The binder covered a patch of strands and adjoining loops on a DUF3168 domain-containing protein from Sphingomonas. The surface mixed hydrophobic side chains, arginines and exposed backbone.

Target sequence: MSAGAVLYAATLAHLRRRTRVFAAPPLRAAMPRVTLDDPMLGAADASGVSGRVGTIAVTYTDVGEQPERLRALIVAVETAMETMPADLGAEGWRLAGLRLARSRLVRGKAEHWIGTSTFAVRMFRIN

Starting sequence of the 75-residue minibinder: NPEVEFLWKALRELRENKELSKEEKKKKAIALIRRTVRGIDKVAEEPESEETREIKKSLHELLNQLLALLEEIQQ

Computed backbone of the complex, before any changes:
């Protein structure tokens, strides 16, 4: 299992305890929708320690005149991410750090709303 | 917290020691990482409080600095 797959699986499980989160863009999911995006990780290895640094993001979509439901979901997800367990549950990978790097909510076309929470992440494994 | 204070002091001393070889610095840094991880896991077993939250935050910062030190030694 890749480091990214370990992080993705752990994050998905953590968020699903608290809210409905889709692993991939659903064909016919009702709005509002929360989707966990694949991590974007680069290598940060050192002797005796495997490391990865990058981001993991959550995307939110809804329709309506006002994005009230999305604002609530964004707060809920960003709060839940503050309690991500350090042990990621597979192959010795651990979370060294996770912090909110960007939170963004914009109106798309018509009454569509798109939000994104981007978290900076560092993870490691002692070999 | 005395364990947190010990670990921060150990990191500072490791960085300042010009007598150690790269290999010895790597070994010491990895040992401190393991000890820091055990500290994080031990605090996680305790009931959530403001004190335990602050201890975890300090240990994670320490962990990040130890990982950065390993990367610097690698260069």
């Amino acid at each position: 299992m890749s480091a990214g797959a370990v992080l993705y699986a752990a994050t998905l499980a953590h968020l699903r305890r608290r809210t409905r989160v889709f692993a991939a863009p659903p064909l016919r999911a009702a709005m509002p929708r929360v989707t966990l995006d694949d991590p974007m990780l680069g290598a940060a290895d050192a002797s005796g320690v495997s490391g990865r640094v990058g981001t993991i993001a959550v995307t939110y979509t809804d329709v309506g005149e006002q994005p009230e439901r999305l604002r609530a979901l964004i707060v809920a997800v960003e709060t839940a991410m503050e309690t991500m367990p350090a042990d990621l549950g597979a192959e010795g990978w651990r979370l060294a750090g996770l912090r909110l790097a960007r939170s963004r909510l914009v109106r798309g076309k018509a009454e569509h709303w798109i939000g994104t929470s981007t978290f900076a992440v560092r993870m490691f494994r002692i070999n | 917290n005395p364990e947190v204070e010990f670990l921060w002091k150990a990191l500072r001393e490791l960085r300042e020691n010009k007598e150690l070889s790269k290999e010895e610095k790597k070994k010491k840094a990895i040992a401190l990482i393991r000890r820091t991880v055990r500290g994080i896991d031990k605090v996680a077993e305790e009931p959530e409080s403001e004190e335990t939250r602050e201890i975890k935050k300090s240990l994670h910062e320490l962990l990040n600095q130890l990982l950065a030190l390993l990367e610097e030694i690698q260069q």

All structures and changes in binding came from computation, not measurement. Each variant was compared with the baseline, the best design up to that point.

The target's strands supplied Val49, Arg94, Ala96, Arg122, Phe124 and Ile126, and a loop supplied Ala44 through Gly48. The binder's second helix lay against Ser47, Arg94, Phe124 and Ile126, while its third ran from Ala96 across Phe124 and Arg122 to the loop.

With the binder's Ile30 mutated to Gln, predicted binding held about steady. This second-helix isoleucine had only grazed the target's Ser47, Gly48, Val49 and Ile126, whereas glutamine hydrogen-bonded to Ser47, including its backbone. The new bonds may only have repaid the cost of taking an amide out of water, and the baseline stayed.

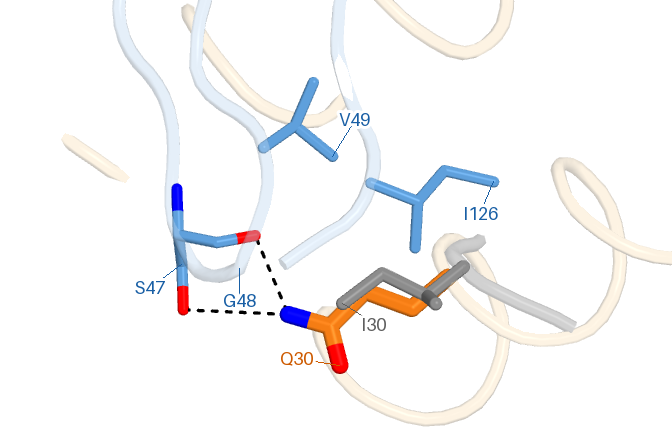
Ile30 to Gln near the target's Ser47, Gly48, Val49 and Ile126, with the old side chain gray, the new one orange and target residues blue. These views use one predicted model apiece and draw its polar contacts as dashes; the text goes by what most predictions agree on, which may be fewer bonds.

Once Leu70 in the third helix became Thr, the binder was predicted to hold the target far more loosely. Leucine had packed against the target's Val49, but the shorter, more polar threonine merely brushed Ala46. The position appeared to need hydrophobic reach.

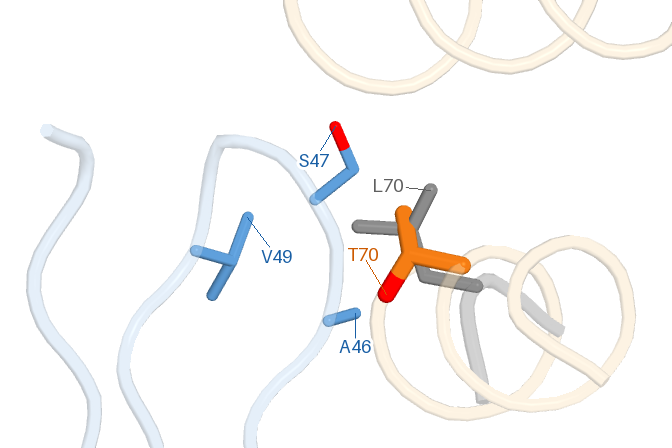
Leu70 to Thr beside the target's Ala46, Ser47 and Val49.

Lys26 to Arg, Ala68 to Ile and Leu70 to Ile together brought modelled binding down. Arg26 kept the packing on the target's Ser47 and added a hydrogen bond to its backbone, while Ile68, like alanine, scarcely reached Arg122. Ile70 rested on the target's Ala46 instead of Val49, which the binder's Ile30 now met. That shift was a plausible cause, though this variant could not isolate it.

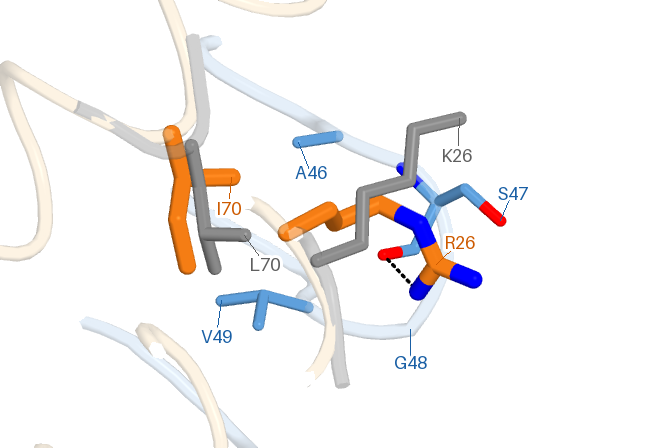
Leu70 to Ile and Lys26 to Arg with the target's Ala46, Ser47, Gly48 and Val49.

With Lys26 to Tyr, Val37 to Tyr and His60 to Met, predicted binding weakened sharply. Tyr26 gained a hydrogen bond to the target's Ser47 backbone, and Tyr37 kept valine's partners, Arg94 and Phe124. Met60 traded histidine's hydrogen bond to the Ala96 backbone for packing on Leu95 and Ala96. Elsewhere, the binder's Ile33 reached the target's Phe124, and its Asn64 bonded to Arg122. The lost bond or the added bulk may have outweighed these gains.

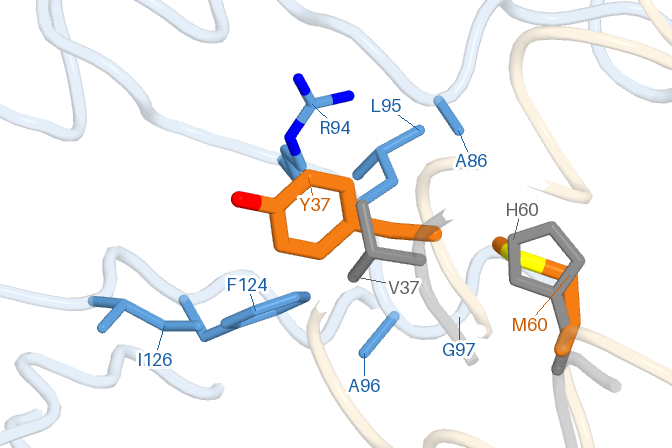
Val37 to Tyr and His60 to Met against the target's Arg94, Leu95, Ala96, Phe124 and Ile126.

The variant carrying Leu63 to Glu, Leu70 to Met and Gln74 to Ala was computed to bind far more weakly, and no reliable arrangement of the complex emerged. The original residues had packed on the target's Ala96 and Phe124, packed on Val49, and bonded to the Ser47 backbone, respectively. A charge against the hydrophobic Phe124 was a likely liability, although any of the mutations could have contributed.

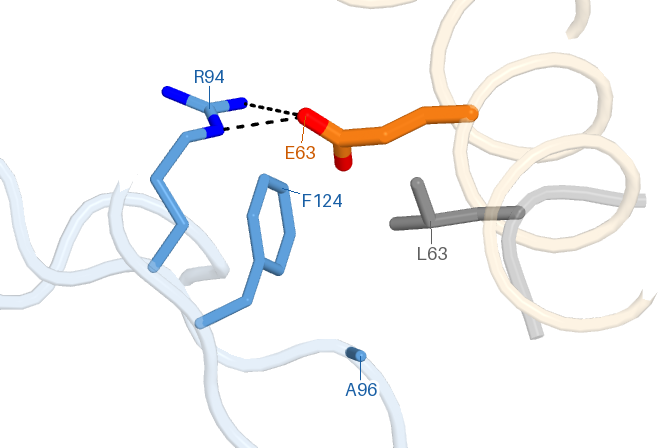
Leu63 to Glu near the target's Arg94, Ala96 and Phe124.

Asp41 to Tyr in the second helix cut predicted binding steeply. Aspartate had formed a salt bridge with the target's Arg94. The binder now sat differently, with tyrosine bonding to the target's Ala44 backbone and packing on Ala44, Val53, Ala96 and Arg122. The charge pair had probably helped fix the original orientation.

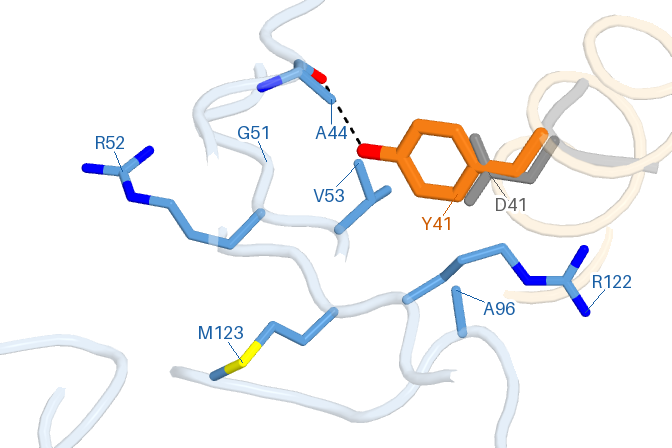
Asp41 to Tyr among the target's Ala44, Val53, Ala96 and Arg122, with the old binder laid onto the new pose.

With Leu63 changed to Tyr alone, expected binding fell a long way. Leucine had fitted against the target's Ala96 and Phe124, whereas the variant could not be placed with confidence. A rigid ring tipped with a hydroxyl may have been too large or too polar for that space.

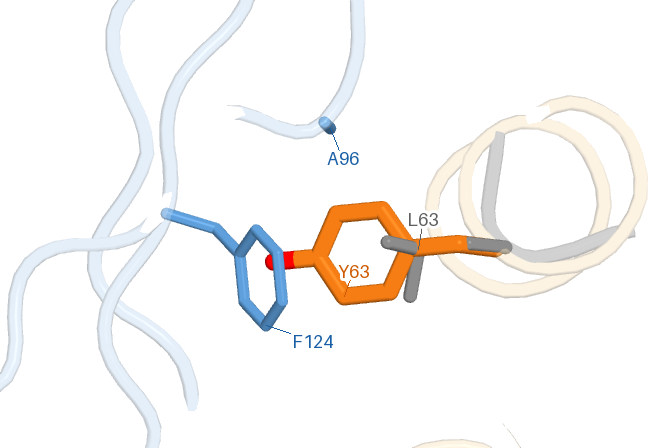
Leu63 to Tyr by the target's Ala96 and Phe124, with the variant laid onto the earlier design's pose.

Once Arg34 in the second helix became Tyr, the modelled binder held on much more loosely. Both residues packed against the target's Ile126, so the contacts did not explain the loss.

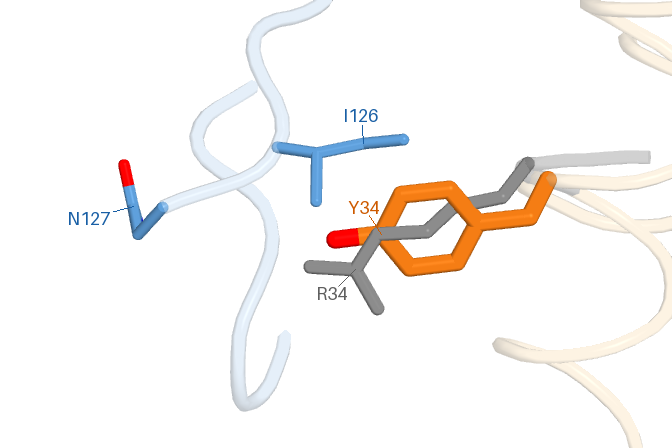
Arg34 to Tyr next to the target's Ile126 and Asn127.

Arg34 to Ile, Leu63 to Trp and Glu71 to Trp left predicted binding far below the baseline. The binder changed pose, and Ile34 left the target's Ile126 to skim Arg94 and Ala96. Trp63 lost Ala96, packing on Arg122 and Phe124 and bonding to the Ala44 backbone. Trp71 lay on the target's Ser47 and Gly48, without glutamate's salt bridge to Arg122. The large rings may not have fitted the original arrangement.

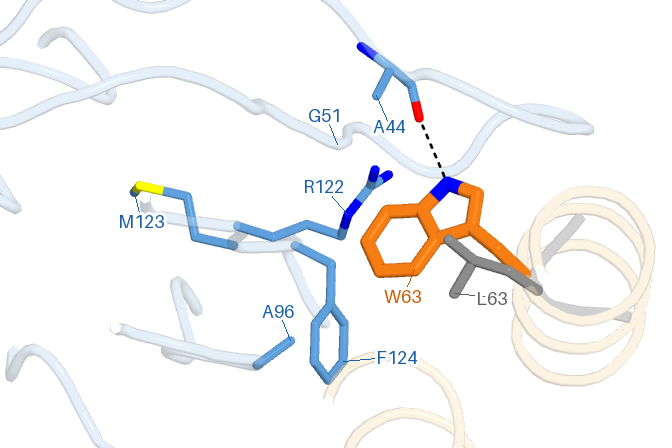
Leu63 to Trp with the target's Ala44, Ala96, Arg122 and Phe124, the old binder laid onto the new pose.

With Glu71 in the third helix mutated to Gln, predicted binding improved. The salt bridge to the target's Arg122 became a hydrogen bond, and glutamine also packed on Ala44 and bonded to its backbone. An amide can both donate and accept hydrogen bonds, which probably let it link the loop and the arginine. This variant became the baseline.

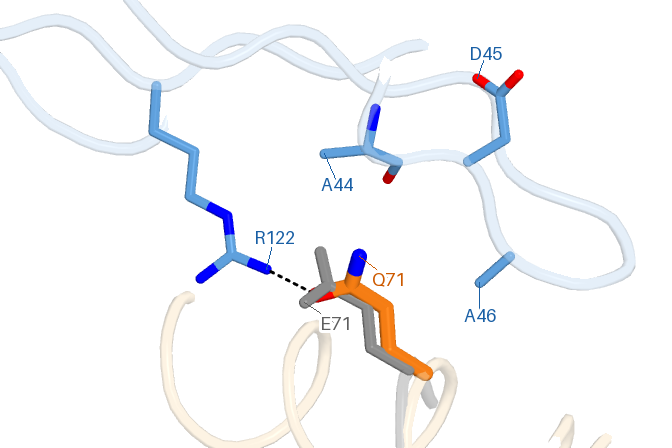
Glu71 to Gln with the target's Ala44, Asp45, Ala46 and Arg122.

Once Arg34 to Ile, Asn64 to Val and Gln71 to Phe were introduced, computed binding was far weaker and the binder's placement uncertain. Arg34 had packed on the target's Ile126, Asn64 had bonded to the Ala96 backbone, and Gln71 to Ala44 and Arg122. Hydrophobic side chains could not supply those hydrogen bonds, a possible reason for the combined loss.

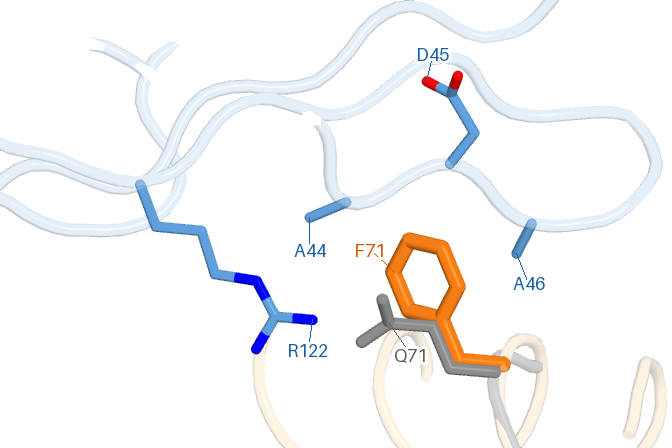
Gln71 to Phe near the target's Ala44, Asp45, Ala46 and Arg122, with the variant laid onto the earlier design's pose.

Ile40 to Asp lowered predicted binding greatly and left no dependable model of the complex. Isoleucine had made only glancing contact with the target's Ala86 and Arg94, too little to explain the result. Aspartate is a poor helix former and may have unsettled the binder's second helix.

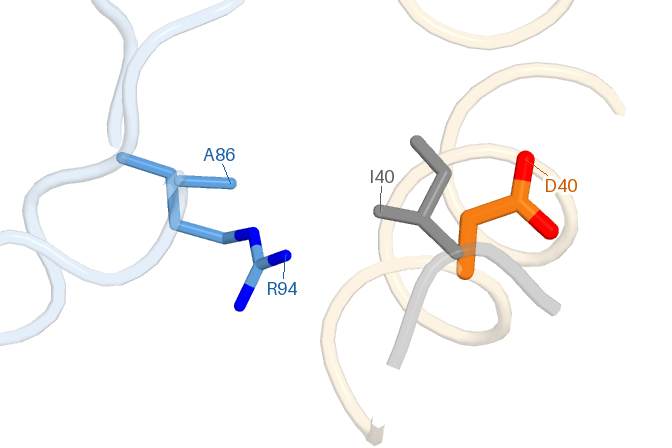
Ile40 to Asp near the target's Ala86 and Arg94, with the variant laid onto the earlier design's pose.

With Gln74 mutated to Tyr, near the end of the third helix, modelled binding weakened greatly. Both residues packed on the target's Ala46 and Ser47. Tyrosine still hydrogen-bonded to Ser47, but glutamine's bond to the backbone was gone, suggesting that this particular bond mattered or that the ring crowded the loop.

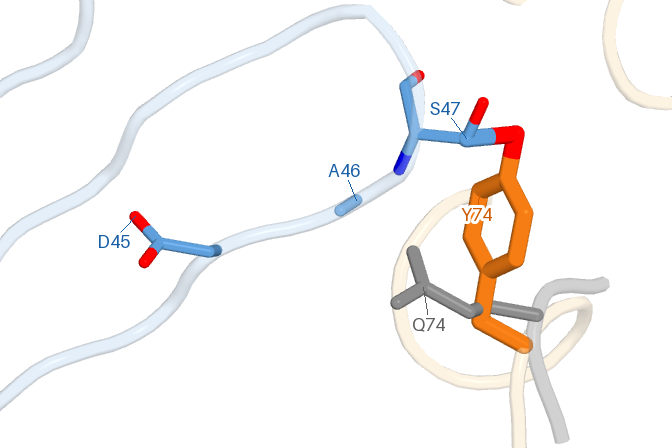
Gln74 to Tyr beside the target's Asp45, Ala46 and Ser47.

Once Gln71 became Arg, the binder was expected to bind much more loosely. Glutamine's links to the target's Ala44 and Arg122 gave way to a positive charge close to Arg122. The binder's His60 also lost its bond to the Ala96 backbone, and its Leu67 no longer packed on Arg122. Repulsion probably disturbed the seating of the third helix.

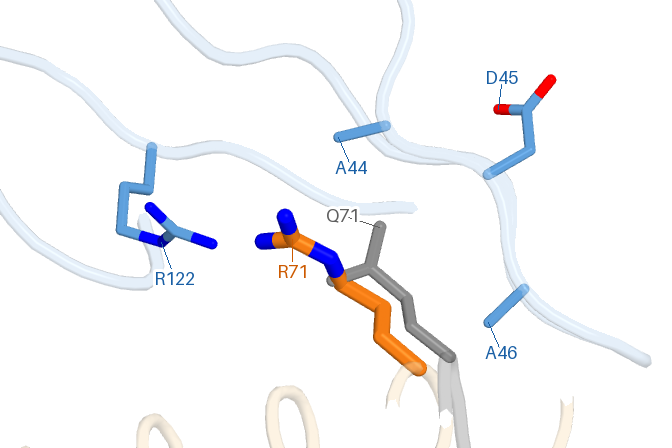
Gln71 to Arg with the target's Ala44, Asp45, Ala46 and Arg122.

Gln74 to Ser raised predicted binding and was carried forward alongside Gln71. Serine kept the packing on the target's Ala46 and Ser47 and the bond to the Ser47 backbone, so the contacts alone did not account for the gain. A short side chain may have made the same bond while giving up less freedom of movement.

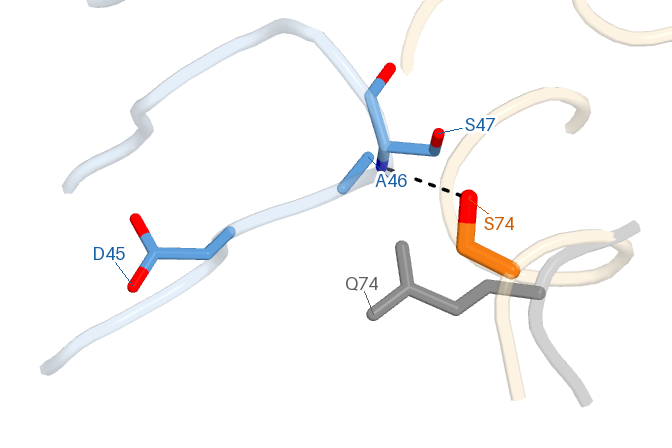
Gln74 to Ser beside the target's Asp45, Ala46 and Ser47.

With Leu70 to Ile on its own, computed binding weakened. Leucine in this baseline touched the target's Ala46 and Val49, but isoleucine kept only Ala46, and new packing of the binder's Ile33 on Phe124 did not compensate. Like threonine, isoleucine branches close to the backbone, a shape that seemed unable to reach Val49.

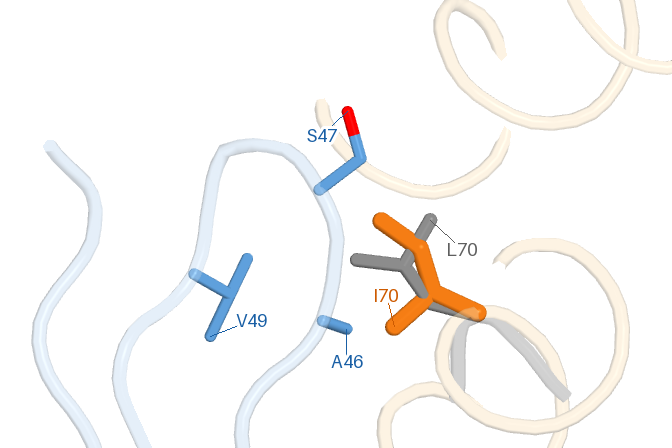
Leu70 to Ile with the target's Ala46, Ser47 and Val49.

The variant combining Lys26 to Phe, Leu63 to Met and Gln71 to Ala was predicted to bind far more weakly, with no trustworthy pose. In the baseline, these positions had packed on the target's Ser47, on Ala96 and Phe124, and on Ala44, respectively. Methionine is a mild substitute for leucine, but its effect could not be separated from the others.

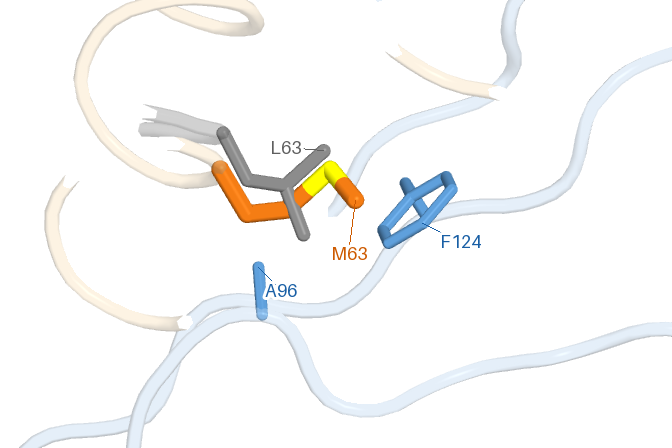
Leu63 to Met by the target's Ala96 and Phe124, with the variant laid onto the earlier design's pose.

Leu32 to Ile, Val37 to Ile and Ala68 to Asp together moved predicted binding up, and all were kept. Position 32 had no stable target contact before or after, and Ile37 packed on the target's Arg94 and Phe124 as valine had. Asp68 formed a salt bridge with Arg122 where alanine had made no lasting contact, while the binder's Leu70 lost Ala46. The new charge pair and fuller packing at position 37 were both plausible contributors, but neither was tested alone.

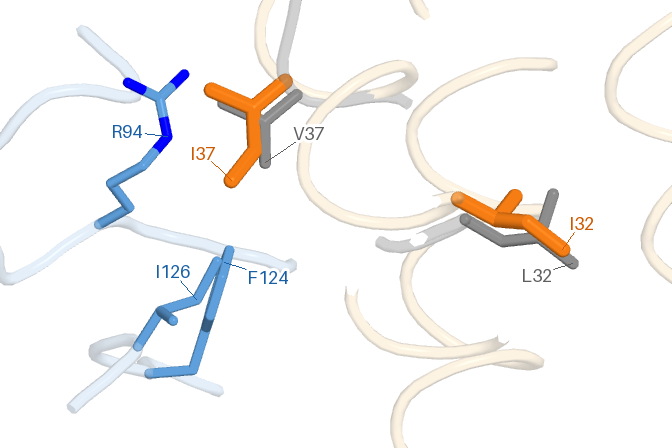
Val37 to Ile and Leu32 to Ile with the target's Arg94, Phe124 and Ile126.

That variant was the best overall, with a confidently modelled interface and far better predicted binding than the start. It carried Leu32 to Ile, Val37 to Ile, Ala68 to Asp, Glu71 to Gln and Gln74 to Ser.

Final sequence: NPEVEFLWKALRELRENKELSKEEKKKKAIAIIRRTIRGIDKVAEEPESEETREIKKSLHELLNQLLDLLQEISQ

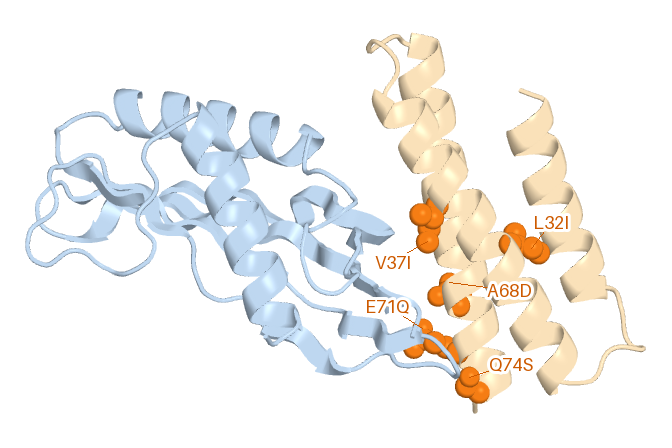
The final complex, with the target pale blue, the binder pale orange and the side chains that differ from the start as orange spheres.

The predictions favored an aliphatic center, with the binder's Ile37, Leu63 and Leu67 around the target's Phe124, and Leu70 reaching Val49. Around it, the binder's Ile33 and Arg34 covered the target's Ile126, and its Lys26 rested on Ser47. Acids at binder positions 41 and 68 paired with the target's Arg94 and Arg122, the latter supported only as part of a combined change. Polar side chains met exposed target backbone: His60 and Asn64 at Ala96, Gln71 at Ala44 and the small Ser74 at Ser47, with Asn64 and Gln71 also bonding to Arg122.

The predictions disfavored tyrosine at binder positions 34, 41, 63 and 74, threonine or isoleucine at 70, aspartate at 40, and a positive charge at 71 facing the target's Arg122. Every variant that introduced an aromatic ring was computed to bind far more weakly, so the modelled surface was best served by modestly sized side chains that preserved the pose and its hydrogen bonds to the target's backbone.